How can a small protein cover an oily patch while satisfying the charges around it? This site on a hydrogenase maturation protease from Vibrionaceae sets phenylalanine, leucine and methionine side chains beside acidic and basic ones. The binder is a three-helix miniprotein of 67 residues. All structures and changes in binding described here are computed, not measured.

Target sequence: MKNSDNPIHLSDFDLIYGIGNVGRQDDGLGWAFIDAIESLGETSAKLVRHYQLFFEDVDLLRRHKRILFVDATKEVTTSHYEMKRVKPQLDDTFTSHAISVQSIVAMCHQCYQVFPDVWLLTVKGSRWELSLGLTPEASDNLKSAFAAVVSQGIFECLDGVVSADDNAVPQKSFESTITPTVECTRIPT

Starting binder: MRKYTAEEVLELFKDYFKKVKEYRNKNKDFIPFDTEMNKLLFKLFKTLSPEEQREVLEEAFRFKRSQ

Structure prediction before any mutation:
Amino acid sequence: MKNSDNPIHLSDFDLIYGIGNVGRQDDGLGWAFIDAIESLGETSAKLVRHYQLFFEDVDLLRRHKRILFVDATKEVTTSHYEMKRVKPQLDDTFTSHAISVQSIVAMCHQCYQVFPDVWLLTVKGSRWELSLGLTPEASDNLKSAFAAVVSQGIFECLDGVVSADDNAVPQKSFESTITPTVECTRIPT
Amino acid sequence: MRKYTAEEVLELFKDYFKKVKEYRNKNKDFIPFDTEMNKLLFKLFKTLSPEEQREVLEEAFRFKRSQ
């Protein structure tokens, strides 16, 4: 099956889930993304904030058709932000979140035999100290990602660096540039 | 460390969901659940076969919904 060449827009999702610890500087990027959506005042999507994922999230996912997770990343290969489709996979990743997004999706598939379309937007962070507030670099990356996803959209990043906790190989797509502001797309209800 | 049976893992999931409900009833804020407990339960779950995993999850979430 072939992915669409169409970019991913904020209005595509009925659940948007910001992950992270706001007490650790740029680990607050996922929550800040949710704050930005709330500032628009125009979304029908369910908005969720948590510092990590829990088993209860399996039950939440089954009730939604298209789901966006937003998280910070330290990955050197990410310049500003990346949009990736999440492939279900039980893995051993216990980084900043006890259960990975891939594992929660896998458990949803196993438990309910439902297959929500799940995406992960990662935004590049720079510092992770026990302190409040995003770095200027992280704030700029967030603004760029948010502007893109509400306007022209973000193309799927398909280049997989194979590791024990990587996704299945997605279709190649790349978007990392800031574009001029276009008309804000109204989010459907 | 011994291998846990599917039944034992299911009982751990049920206990987890009971604790989550108890904490939520006492405190409307989010659950102060121990990350180490989640890691242990997930590790044990992964030792089960795919068929056992599906069965455990189905029963655990049925239990959760019935509370």

In the starting model, all three binder helices meet target Phe55. Every mutation is in the binder, and each variant is built on and compared with the best design so far.

## Phe13Trp, Leu41Phe, Lys46His

Are Phe13Trp, Leu41Phe and Lys46His an upgrade? No, a large predicted downgrade. Binder Phe13 and Leu41 originally touch target Phe55, while Lys46 hydrogen-bonds to the backbone of target Asp91 and pairs with Asp92. The variant cannot be placed reliably, so crowding and a lost salt bridge are only possible causes.

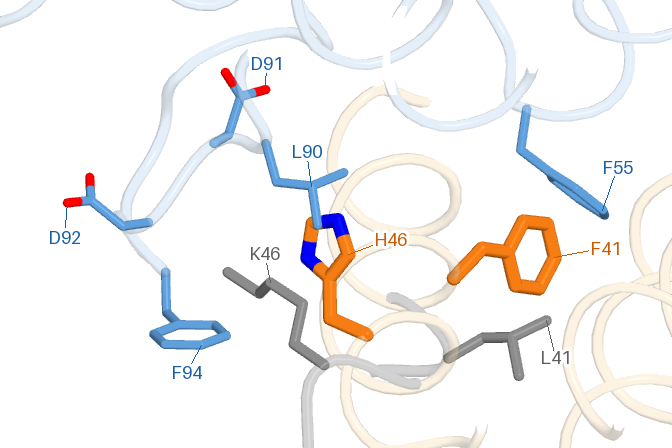
Lys46His and Leu41Phe near target Phe55, Asp91 and Asp92, with old side chains gray, new ones orange and target residues blue. The close-ups each come from a single predicted structure, whose polar contacts are dashed; only those that persist from model to model count as bonds in the text.

## Ile31Lys

Is the Ile31Lys variant predicted to bind better? No, worse. Neither side chain steadily touches the target. Elsewhere, binder Phe17 leaves target Phe55 and binder Phe42 trades target Leu90 for Ile99, but the contacts offer no clear explanation.

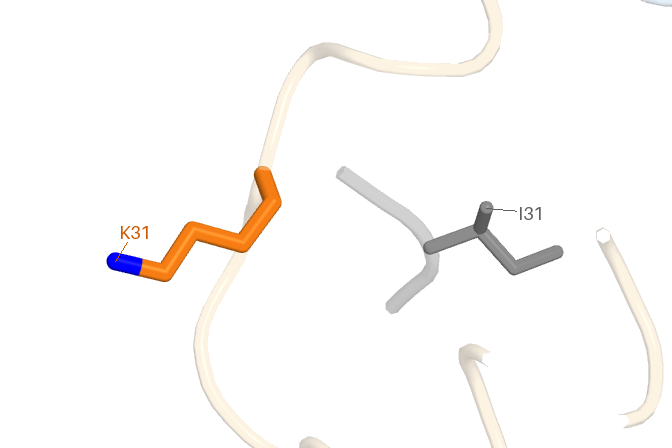
Ile31Lys, with the old binder overlaid on the new pose and no target residue close enough to draw.

## Glu58Leu, Phe61Glu

With Glu58Leu and Phe61Glu, would the binder hold on more firmly? No, far less firmly, by prediction. Both original residues touch target Cys111, and the ring also covers target Phe55, Val58 and Asp59. No dependable pose emerges. An acid may suit this oily, acid-edged surface poorly, though neither mutation is tested alone.

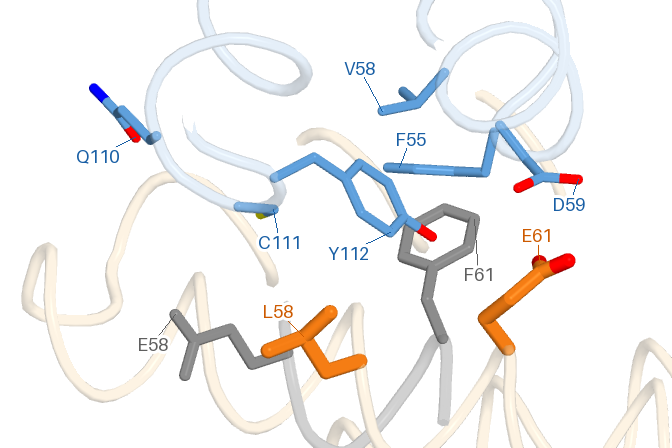
Phe61Glu and Glu58Leu near target Phe55, Val58, Asp59 and Cys111.

## Tyr16Glu, Ile31Met, Lys39Ala

Do Tyr16Glu, Ile31Met and Lys39Ala make an upgrade? No, a predicted downgrade. Binder Tyr16 lies against target Phe55 and hydrogen-bonds to Glu56; glutamate does neither, perhaps repelled by that acid. In the shifted pose, binder Met31 reaches target Asn21 and Tyr51, and position 39 trades target Phe94 for His97. Binder Phe17 and Leu41 also leave target Phe55.

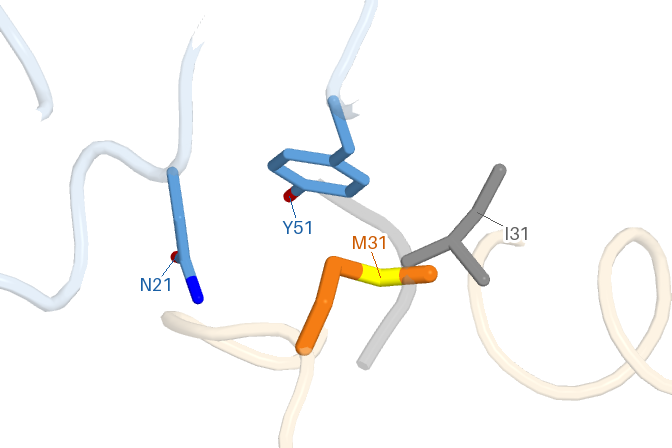
Ile31Met near target Asn21 and Tyr51, with the old binder overlaid on the new pose.

## Asn27Gly

Is Asn27Gly predicted to give the better binder? No, a worse one. This loop position has no lasting target contact either way. Contacts reshuffle elsewhere, with binder Tyr16 and Phe17 losing target Phe55. Glycine might loosen the loop, but the cause is unclear.

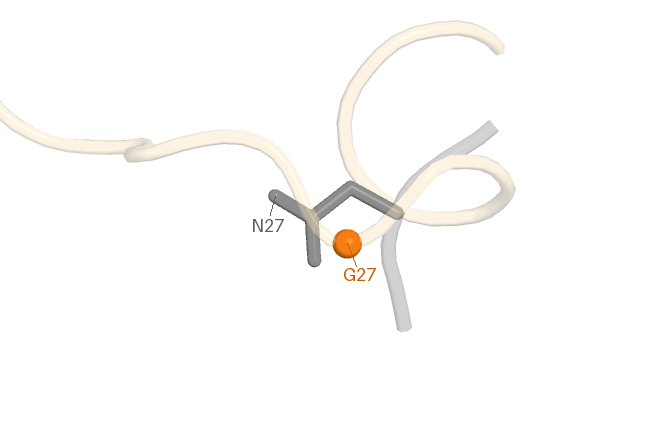
Asn27Gly, with no target residue near enough to show.

## Asp34Lys, Phe42Trp, Arg54Lys

Would Asp34Lys, Phe42Trp and Arg54Lys give a firmer hold? Yes, the predicted hold is firmer, and all three carry forward. Unlike the aspartate, binder Lys34 engages the target, resting on its Phe54 and forming a salt bridge with its Glu56. Lysine's hydrocarbon stem and positive tip plausibly suit that pair.

Binder Trp42 keeps target Phe55, Ser103 and Met107 while exchanging Leu90 for Ile99. Binder Lys54 hydrogen-bonds to the backbone of target Gln110, a residue arginine only grazes. The pose also shifts, and no single mutation can take the credit.

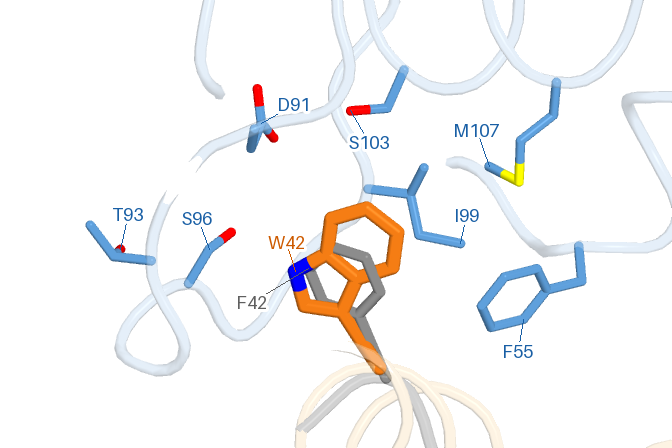
Phe42Trp near target Phe55, Ile99, Ser103 and Met107, with the old binder overlaid on the new pose.

## Lys39Ala

Is Lys39Ala an upgrade? No, more of a predicted sidegrade, and it is not kept. Both lysine and alanine touch target His97, suggesting that the long, charged side chain adds little here.

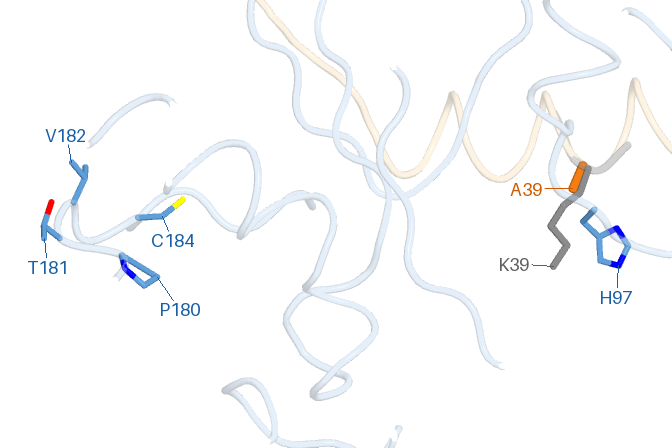
Lys39Ala beside target His97.

## Thr35Trp

Is the Thr35Trp variant predicted to be the better binder? No, it is comparable, so threonine stays. Threonine only brushes target Gln52 and Phe54, whereas tryptophan settles against both and reaches Phe94 as the pose moves. Extra contact need not improve a prediction.

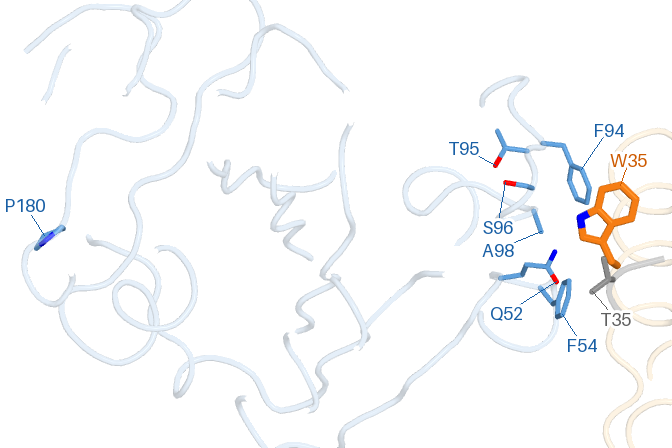
Thr35Trp among target Gln52, Phe54 and Phe94.

## Glu36Trp, Arg65Leu

With Glu36Trp and Arg65Leu, would the binder grip more firmly? No, the computed grip is about the same, and neither is kept. Binder position 36 makes no steady target contact in either form. At 65, leucine touches target Tyr112 as arginine does, so the charge appears dispensable.

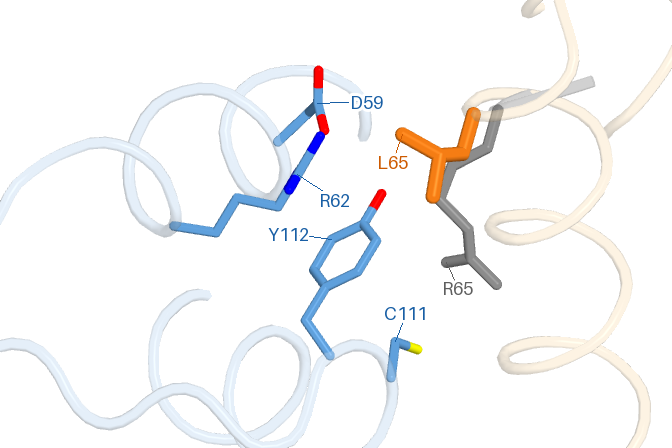
Arg65Leu near target Asp59, Arg62 and Tyr112.

## Asn27Gly, Phe45Trp

Is Asn27Gly with Phe45Trp an upgrade? Yes, a predicted upgrade, and both carry forward. In the best design so far, binder Phe45 has lost steady contact with the target. With a shift in pose, the larger Trp45 spans target Phe55, Leu90 and Met107. Binder position 27 still makes no lasting contact. Covering that oily patch is a plausible explanation, but tryptophan is not tested alone.

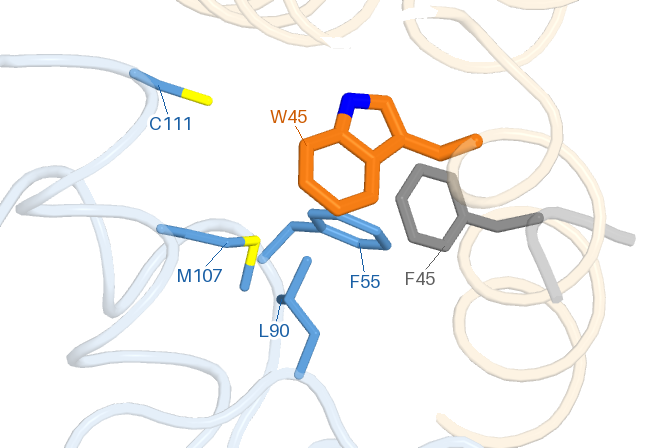
Phe45Trp near target Phe55, Leu90 and Met107.

## Glu58Gln

Is the Glu58Gln variant predicted to bind better? Yes, and it becomes the best design so far. Glutamate only skims target Cys111 and Tyr112; glutamine hydrogen-bonds to the former's backbone and rests against the latter. Its amide can donate a hydrogen bond where a carboxylate cannot, which probably explains the gain.

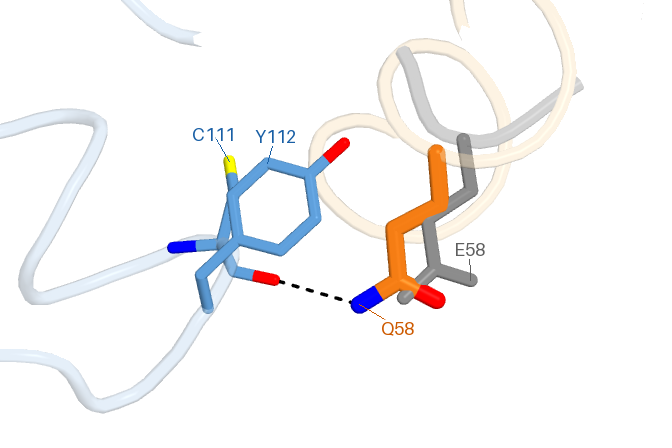
Glu58Gln beside target Cys111 and Tyr112.

## Thr35Ser, Lys46Arg, Phe61His

Would Thr35Ser, Lys46Arg and Phe61His tighten the hold? No, the modelled hold is much as before, and none is kept. Serine preserves the hydrogen bond to target Gln52. Arginine exchanges a bond to the backbone of target Asp91 for contact with Leu90. Histidine retains much of phenylalanine's packing and hydrogen-bonds to target Tyr112 and the Phe55 backbone, so gains and losses may cancel.

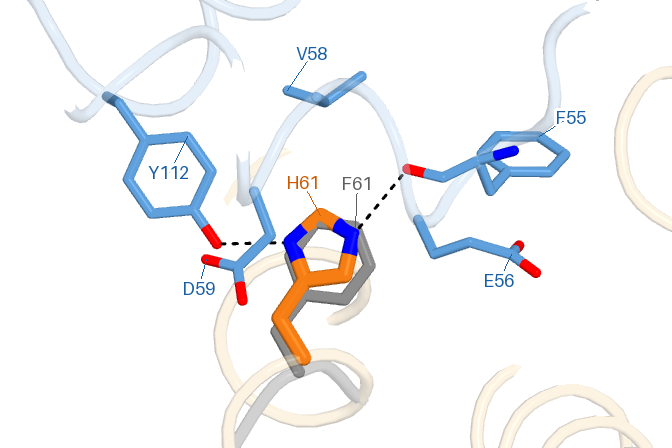
Phe61His near target Phe55, Val58, Asp59 and Tyr112.

## Phe61Leu, Arg65Asp

Are Phe61Leu and Arg65Asp an upgrade? No, a predicted sidegrade, so both are dropped. Leucine keeps target Glu56, Asp59 and Tyr112 but loses Phe55 and Val58. Binder Arg65 pairs with target Asp59 while lying near Arg62 and Arg63; aspartate instead pairs with target Arg63 while lying near Asp59. Either charge seems to meet both attraction and repulsion.

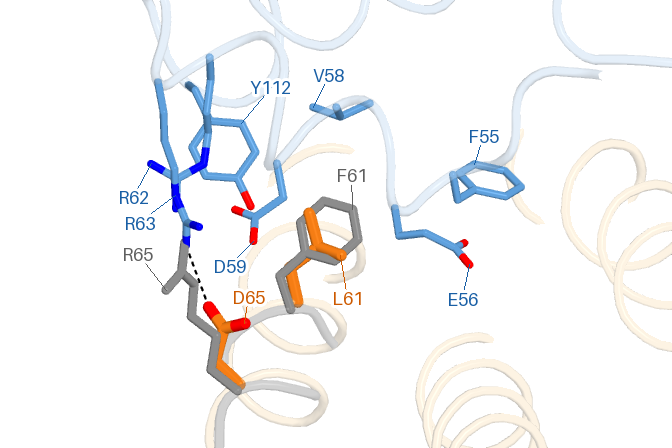
Phe61Leu and Arg65Asp near target Asp59, Arg62, Arg63 and Tyr112.

## Phe17Lys, Lys34Ser, Thr35Ser

Is the variant with Phe17Lys, Lys34Ser and Thr35Ser predicted to bind better? No, far worse. Binder position 34 gives up target Phe54 and Glu56 for a hydrogen bond to Tyr51. Binder Lys17 replaces packing against target Glu56 with a salt bridge, and Ser35 still bonds to target Gln52. The pose shifts, costing binder Tyr16 and Asn38 their hydrogen bonds to the target. Relocating the salt bridge apparently cannot make up for these losses.

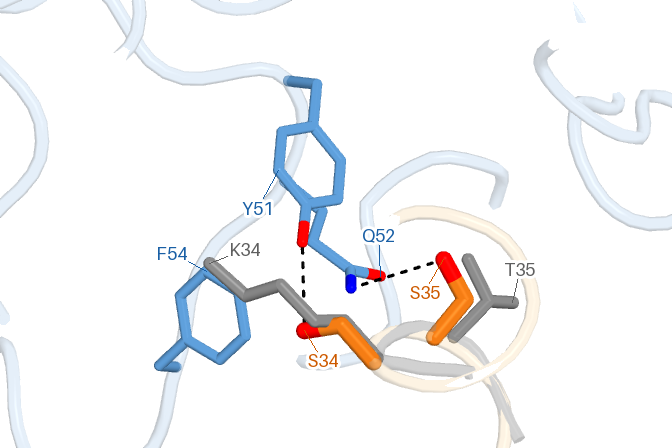
Lys34Ser and Thr35Ser near target Tyr51, Gln52 and Phe54, with the old binder overlaid on the new pose.

## Lys43His

With Lys43His, would the binder hold on more firmly? No, it is expected to hold about as firmly, and lysine stays. Histidine loses lysine's contact with target Phe94, while binder Thr35 picks up target His97. The lost contact seems minor or easily offset.

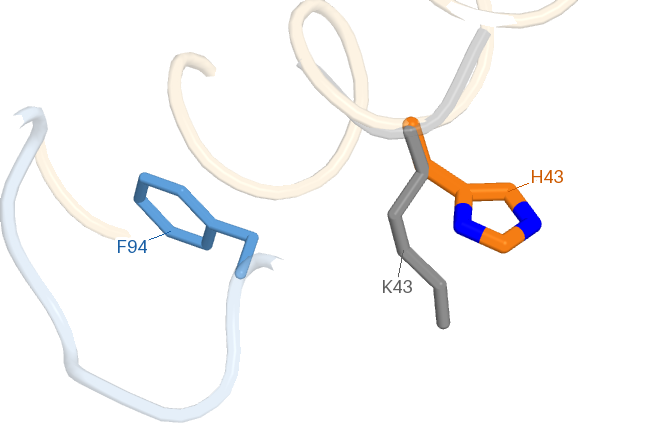
Lys43His near target Phe94.

## Ile31Leu, Trp42Tyr, Gln58Tyr

Do Ile31Leu, Trp42Tyr and Gln58Tyr make an upgrade? No, a predicted downgrade. Binder Leu31 keeps target Phe54 and adds Tyr51 and Thr185. Binder Tyr42 bonds to the backbone of target Asp91 but loses Leu90, Ile99 and Ser103, and binder Tyr58 loses the bond to target Cys111. Either loss could contribute.

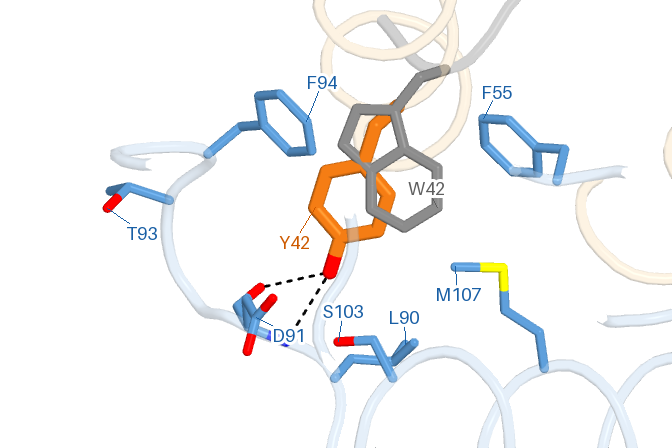
Trp42Tyr near target Phe55, Leu90, Asp91 and Met107.

## What this target wants

The best design overall is the Glu58Gln variant, which also carries Asn27Gly, Asp34Lys, Phe42Trp, Phe45Trp and Arg54Lys. It is predicted to bind far better than the start, with a confidently modelled interface.

Final binder: MRKYTAEEVLELFKDYFKKVKEYRNKGKDFIPFKTEMNKLLWKLWKTLSPEEQKEVLQEAFRFKRSQ

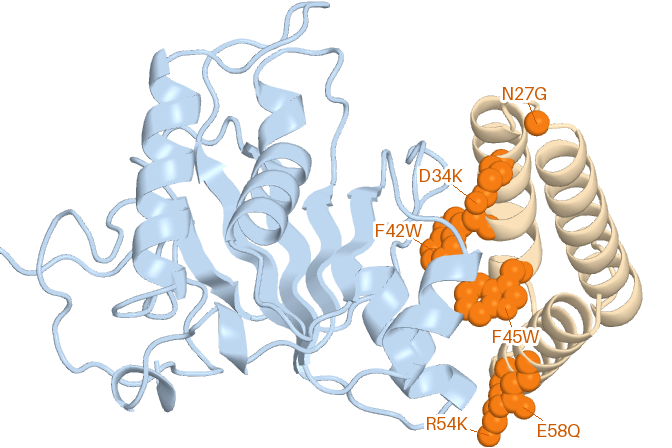
The final complex, with the target pale blue, the binder pale orange and side chains that differ from the start as orange spheres.

The predictions favor a hydrophobic enclosure for target Phe55, built from binder Phe13, Leu41, Trp42, Trp45, Leu57 and Phe61, with both tryptophans extending to target Leu90 and Met107. Around it, they favor matched polar groups: binder Lys34 and Tyr16 for target Glu56, binder Asn38 for the backbone of target Phe55, and binder Gln58 for that of target Cys111. Of the retained mutations, only Glu58Gln shows a benefit on its own.

Binder positions 35, 39, 43 and 65 appear tolerant, and 61 accepts histidine or leucine in the combinations tried. The predictions disfavor lysine at 31, and Gly27 alone in the starting design. They also disfavor combinations that put an acid at 16 or 61, enlarge 13 and 41, move the lysine from 34 to 17, or place tyrosines at 42 and 58.